A minibinder for a Paenibacillus RNA 2',3'-cyclic phosphodiesterase

The target enzyme: MTRPRLFLALPLDQEQRSWLRRLREELQPALPFQKWVHTDDLHITLKFLGETETVAVSAISSLMRGLAAASSPLALSLQRFGTFGKPSAPSILWIGVGGDMDALRHLHAQSEKAMESAGFAPDNRSYSPHLTVARNYAGAAAFSKAGLASAEQMLAAHSTGMHWTVEQIILYRSHLGRTPMYEAVDRFPLG

The starting binder, 63 residues long: SREKLESYYRMLKRYLESGMKPSSSSSSSSEEEEFYEYFNPDELSPNDISNLLDDMLDILLQQ

Here is the predicted structure of the unmutated complex.
Amino acid sequence: MTRPRLFLALPLDQEQRSWLRRLREELQPALPFQKWVHTDDLHITLKFLGETETVAVSAISSLMRGLAAASSPLALSLQRFGTFGKPSAPSILWIGVGGDMDALRHLHAQSEKAMESAGFAPDNRSYSPHLTVARNYAGAAAFSKAGLASAEQMLAAHSTGMHWTVEQIILYRSHLGRTPMYEAVDRFPLG
Amino acid sequence: SREKLESYYRMLKRYLESGMKPSSSSSSSSEEEEFYEYFNPDELSPNDISNLLDDMLDILLQQ
Repeated sequence: MTRPRLFLALPLDQEQRSWLRRLREELQPALPFQKWVHTDDLHITLKFLGETETVAVSAISSLMRGLAAASSPLALSLQRFGTFGKPSAPSILWIGVGGDMDALRHLHAQSEKAMESAGFAPDNRSYSPHLTVARNYAGAAAFSKAGLASAEQMLAAHSTGMHWTVEQIILYRSHLGRTPMYEAVDRFPLG
Repeated sequence: SREKLESYYRMLKRYLESGMKPSSSSSSSSEEEEFYEYFNPDELSPNDISNLLDDMLDILLQQ
């Protein structure tokens, strides 16, 4: 019996994905990360569920459909680049999220509560919404914040195209060894 | 080294599953300090951790 690995996430629109593809192509030579996230896999995680019994999927979908129907669409934006992990060799390169942040944090808290009622332990860590774009810095030279300054200028120059309205929550399944890696198992319209 | 990568994999996987830091009081405290410095796992989301584990596992299985 297969135990799908699942998470709940917010999608980007096609305009953001297309621009981020072009940005990635420009940044890859200067920022040598081992893995750059495929355009179709870009997302903002809402709640990681992990390896999940298949019988639980219908309960997850039922709870999230109800929650999403009671929630309004979110106006979000992409903002500054950042990194997680060791500053000289970051594990994660990400872009920050702005816009309706109080509403986003509320949606996250409600998702945690809904998923707790379905048997998924709540995450104790602070929710830091972000868009992961690359993993595992692999440059011979130490990672430099100067490289981020150039990326920040490119992002700022496209600022009007970095806003969108999130109108659904997606339940994703991860497929190891596949590119793109994520399959949308279900979709839950907001409002 | 392979042994260090396996140790980091186990520590990061344990962190994902429990949300708890590896113990710093045991006989591996210097390796645990390197792990924390390298990943700083309190910053990482669970989905980021899951993907990093996949990357590490891919390397380990190439043997």

The site combines strands and loops, with aromatic residues (F48, F84), polar ones (H43, T45, H130, T132) and arginines (R5, R125, R135). The binder meets it mainly through helix 3 and the preceding loop, while helices 1 and 2 also reach the target. All structures and binding effects described here are computed, and none has been measured. Swap positions always refer to the binder, and each mutant is built on the running best and compared with it.

1. The swaps Y to K at position 15, L to A at position 16, D to N at position 42 and S to H at position 45 together give a predicted loss. In helix 1, alanine gives up leucine's contact with target F48. The loop histidine gains packing against target T45, but the binder loses hydrogen bonds to target K86 and N136. No single swap can be blamed, and the starting design stays.

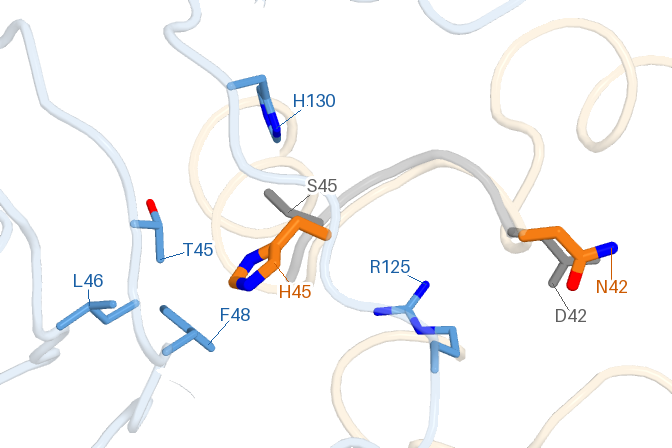
S to H at position 45 and D to N at position 42, with old side chains gray, new ones orange and target residues, including T45, R125 and H130, blue. Here and below, any dashes link polar atoms that lie close in one sampled model; the text counts only contacts that most of the models share.

2. N to M at position 51 is favored by the calculation and enters the running best. This helix 3 residue trades a hydrogen bond to target Y182 for packing against target T132, while still resting on target R135. A flexible, nonpolar side chain may fit this space better than a short amide.

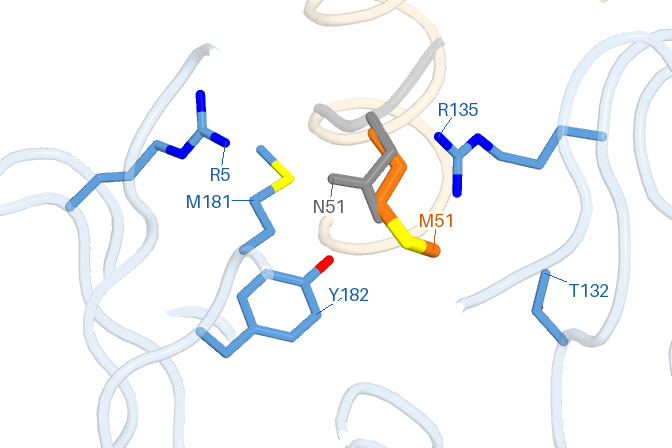
N to M at position 51, with target T132, R135 and Y182.

3. L to D at position 16 is predicted to be harmful and is dropped. Leucine lies against target F48, whereas aspartate finds no lasting partner, and helix 3 loses contacts with target F7 and M181. A short, charged side chain is probably a poor match for the aromatic ring.

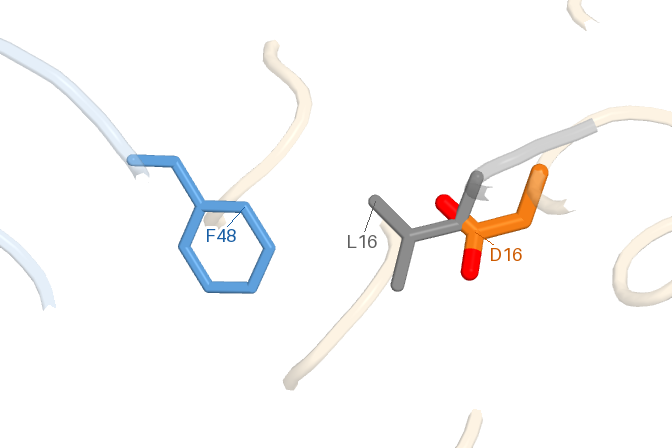
L to D at position 16, with target F48.

4. The mutant with N to H at position 47 is superior by the score and becomes the running best. From helix 3, histidine preserves the packing against target F7, T45 and F48 and the hydrogen bond to T45, while a hydrogen bond to target H43 gives way to packing. The ring plausibly suits this mixed patch by offering both a flat face and polar nitrogens. The gain comes although binder D48 loses its hydrogen bond to target T132.

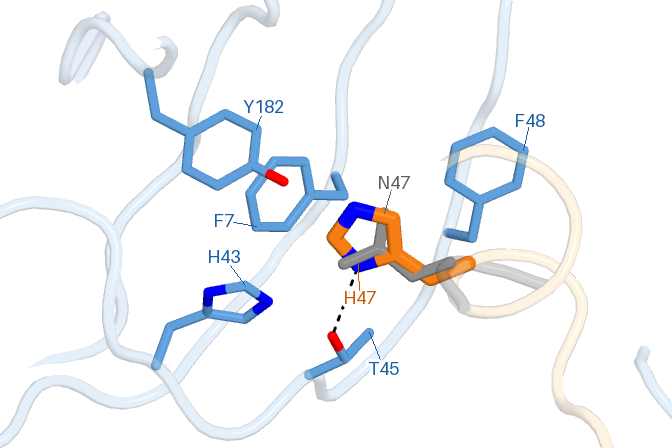
N to H at position 47, with target F7, H43, T45 and F48.

5. Combining L to I at position 16, E to M at position 43, D to E at position 55 and L to Y at position 57 brings a large predicted loss. Isoleucine falls away from target F48, and methionine loses glutamate's hydrogen bond to target G85. Binder E55 keeps the links to target R135 and N136, and position 57 remains without a stable contact. The first two swaps are plausible causes, but neither is isolated, and none is kept.

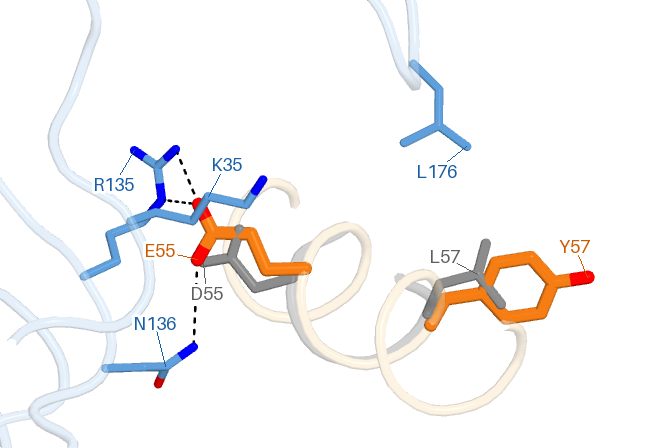
D to E at position 55 and L to Y at position 57, with target K35, R135, N136 and L176.

6. E to V at position 43 is disfavored by the calculation and set aside. Valine still touches target F84 from the binder's loop, but it cannot reproduce glutamate's hydrogen bond to the backbone of target G85. That bond may account for the difference, although the contacts of helix 2 with target K86 and S91 also change.

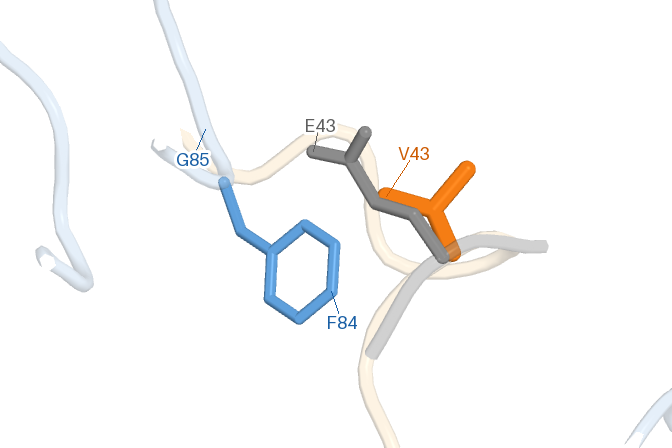
E to V at position 43, with target F84 and G85.

7. Y to K at position 15 is predicted to be harmless but brings no gain, so tyrosine stays. In helix 1 the tyrosine only grazes target R125, and lysine makes no persistent contact. Binder S50 loses its hydrogen bond to target R5 with no evident net cost.

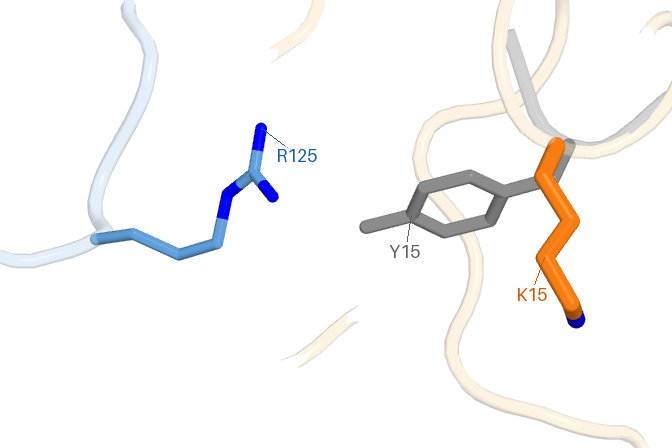
Y to K at position 15, with target R125.

8. The mutant with E to R at position 37, D to A at position 48, S to F at position 50 and D to A at position 58 is far inferior by the score and is discarded. The original residues, in helices 2 and 3, form hydrogen bonds to target K86, H130 and R5 and a salt bridge to target K35. The mutant cannot be placed reliably, so its contacts offer no explanation. Removing three acids near basic target residues may contribute.

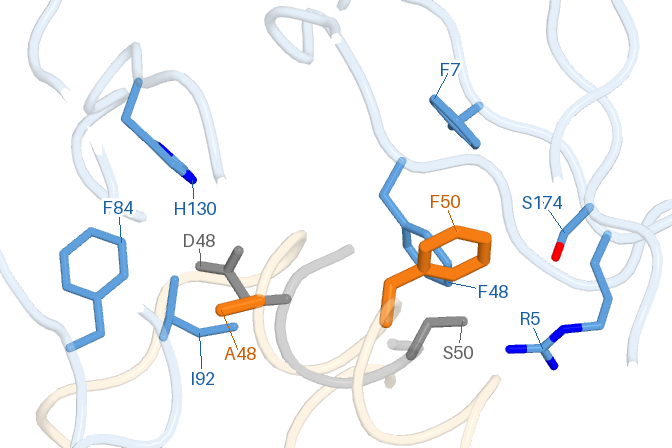
S to F at position 50 and D to A at position 48, with target R5, F48, I92 and H130.

9. Y to H at position 15, Y to L at position 38, E to N at position 43 and D to Y at position 48 are together strongly disfavored by the calculation, and none is kept. Again the binding geometry is uncertain. Among the replaced residues are hydrogen-bond partners of target S91, G85 and H130. Both this mutant and the previous one remove binder D48, a suggestive overlap that does not establish the cause.

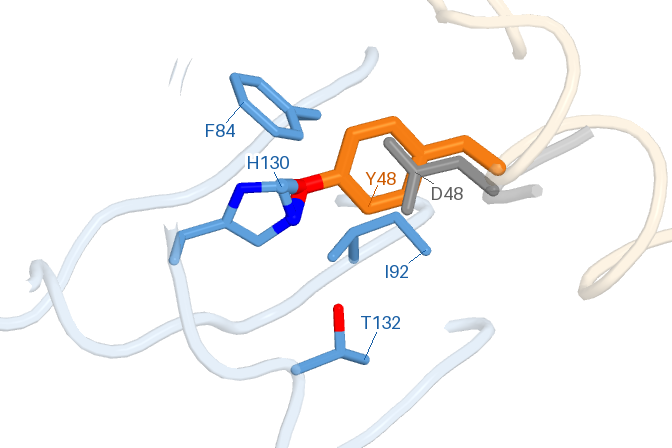
D to Y at position 48, with target F84, I92, H130 and T132.

10. D to Q at position 48, made alone, gives a large predicted loss, and aspartate stays. Glutamine keeps the hydrogen bond from helix 3 to target H130 and adds packing against target F84, I92 and H130, so these contacts do not explain the result. The likely inference is that this polar spot needs aspartate's negative charge, its short reach, or both.

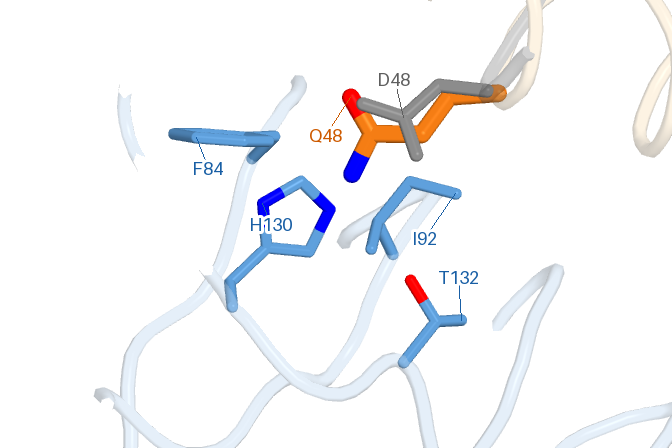
D to Q at position 48, with target F84, I92, H130 and T132.

11. D to Y at position 55 is predicted to be very harmful and is not retained. The helix 3 aspartate forms a salt bridge with target R135 and a hydrogen bond with target N136. Tyrosine instead lies against target Q34, K35 and N136 and hydrogen-bonds to Q34. These neutral contacts apparently cannot replace the charge pair.

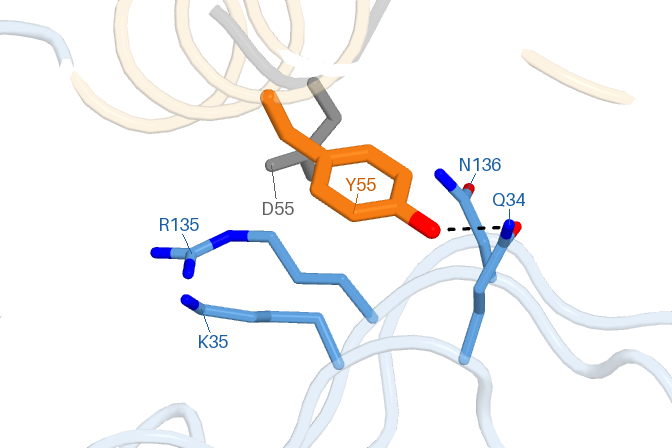
D to Y at position 55, with target Q34, K35, R135 and N136.

12. Combining L to F at position 16, N to M at position 40, P to L at position 46 and I to E at position 59 brings a predicted gain, and all four enter the running best. Phenylalanine maintains the contact with target F48, which binder M20 now joins. The loop methionine reaches target G85, leucine in helix 3 inherits proline's contacts with target F48, D123 and R125, and position 59 still only brushes target Q34. Binder H47 also gains a hydrogen bond to target Y182. Fuller nonpolar cover of target F48 may help, but no one swap can take the credit.

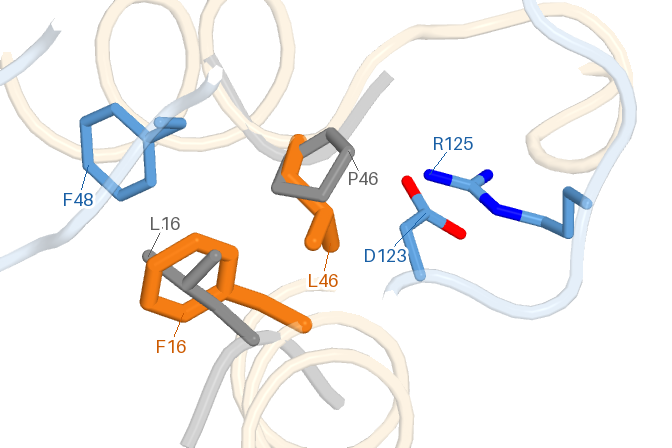
P to L at position 46 and L to F at position 16, with target F48, D123 and R125.

13. The mutant with F to G at position 16, F to L at position 39, L to H at position 44 and D to Q at position 48 is far inferior by the score and is dropped. Binder positions 16 and 20 both lose hold of target F48, while position 39 stays peripheral. Histidine adds a hydrogen bond to target S91, and glutamine keeps those to target H130 and T132. The glutamine swap, already damaging alone, is a likely contributor.

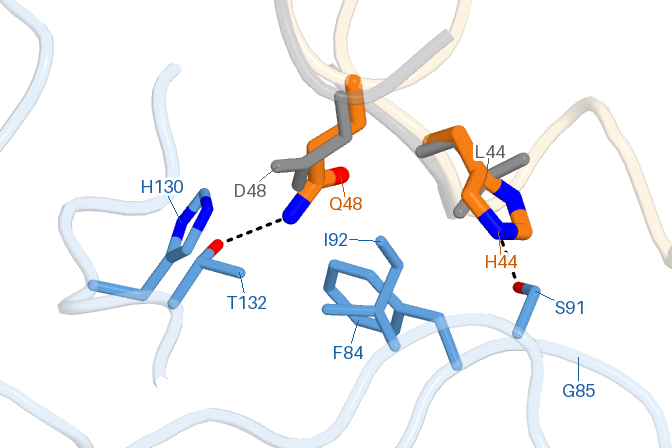
D to Q at position 48 and L to H at position 44, with target F84, S91, I92 and H130.

14. D to F at position 48 is strongly disfavored by the calculation, leaving the running best unchanged. Aspartate sits against target I92 and hydrogen-bonds to target H130 and T132, whereas the mutant has no dependable placement. A bulky ring without charge or polar atoms presumably cannot satisfy those partners.

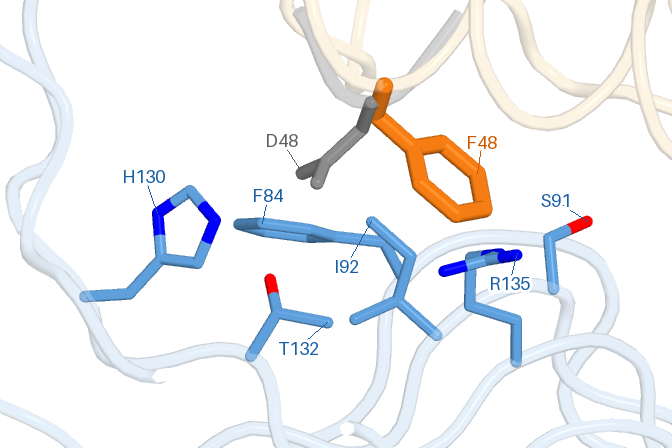
D to F at position 48, with target F84, I92, H130 and T132.

15. D to Q at position 54 is about equal by the score and is not adopted. Glutamine keeps this helix 3 position in contact with target L176 but gives up the salt bridge to target R5. That charge pair seems dispensable, in contrast to the one made by the neighboring binder D55.

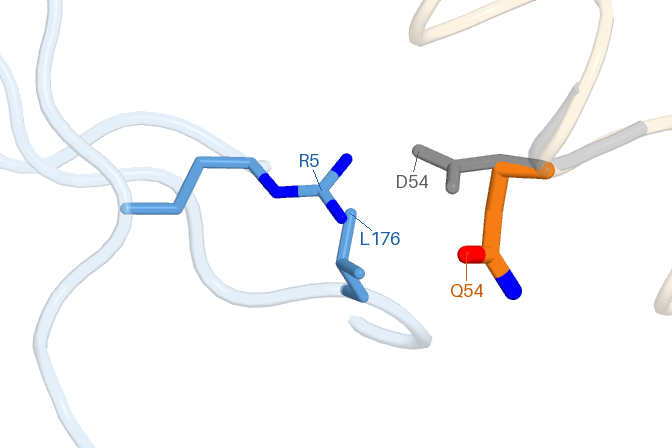
D to Q at position 54, with target R5 and L176.

16. L to R at position 44 gives a large predicted loss, so leucine stays in the loop. Arginine retains the packing against target F84 and the backbone hydrogen bond to target R125, and adds a hydrogen bond to target S91. However, binder E43 loses its contacts with target F84 and G85, and binder M20 leaves target F48. The long, positive side chain may unsettle the loop beside an already basic surface.

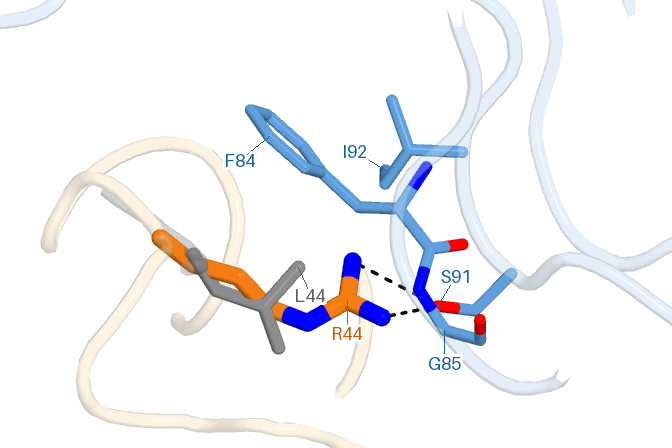
L to R at position 44, with target F84, G85, S91 and I92.

17. P to L at position 22 is predicted to be roughly neutral, and proline is retained. This loop residue only skims target A121 and N124, and leucine forms no stable contact, consistent with a position at the edge of the interface.

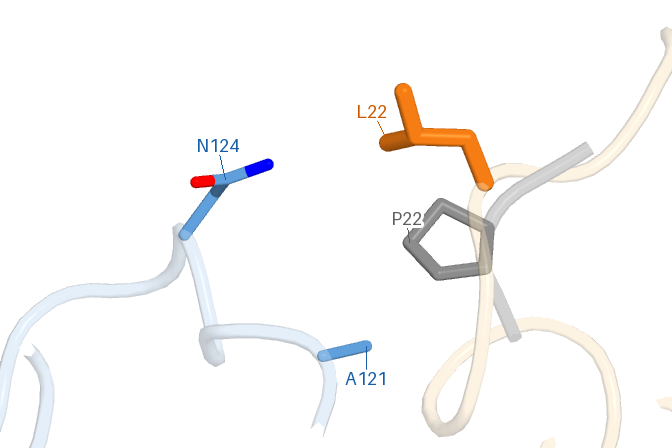
P to L at position 22, with target A121 and N124.

The best design overall is mutant 12, which includes the swaps of mutants 2 and 4. It is far superior to the start by the score, and its interface is predicted with confidence.

Its sequence: SREKLESYYRMLKRYFESGMKPSSSSSSSSEEEEFYEYFMPDELSLHDISMLLDDMLDELLQQ

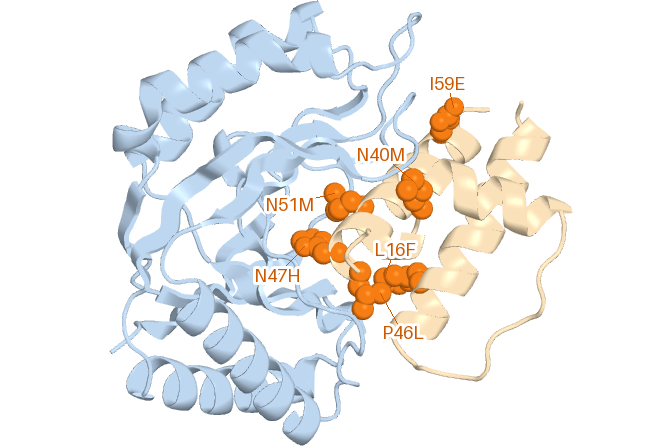
The whole final complex, with the target pale blue, the binder pale orange and the side chains that differ from the start as orange spheres.

The predictions favor a binder whose helix 3 presents a short acid at position 48, toward target H130 and T132, and an acid at position 55, paired with target R135. On the same helix they prefer histidine to asparagine at position 47, among target F7, H43, T45 and F48, and methionine to asparagine at position 51, against target R135. In the preceding loop they favor glutamate at position 43, bonded to the backbone of target G85, and leucine at position 44, against target F84. Nonpolar cover of target F48 by binder F16, M20 and L46 also appears useful, though the swaps giving F16, M40, L46 and E59 are supported only as a group.

Positions 15, 22 and 54 each tolerate the one alternative tried. The predictions argue against replacing binder D48, even with glutamine, and against aspartate at position 16, valine at 43, arginine at 44 or tyrosine at 55. At positions 48 and 55 especially, they favor a compact, well-placed acid over a larger side chain that touches more of the target.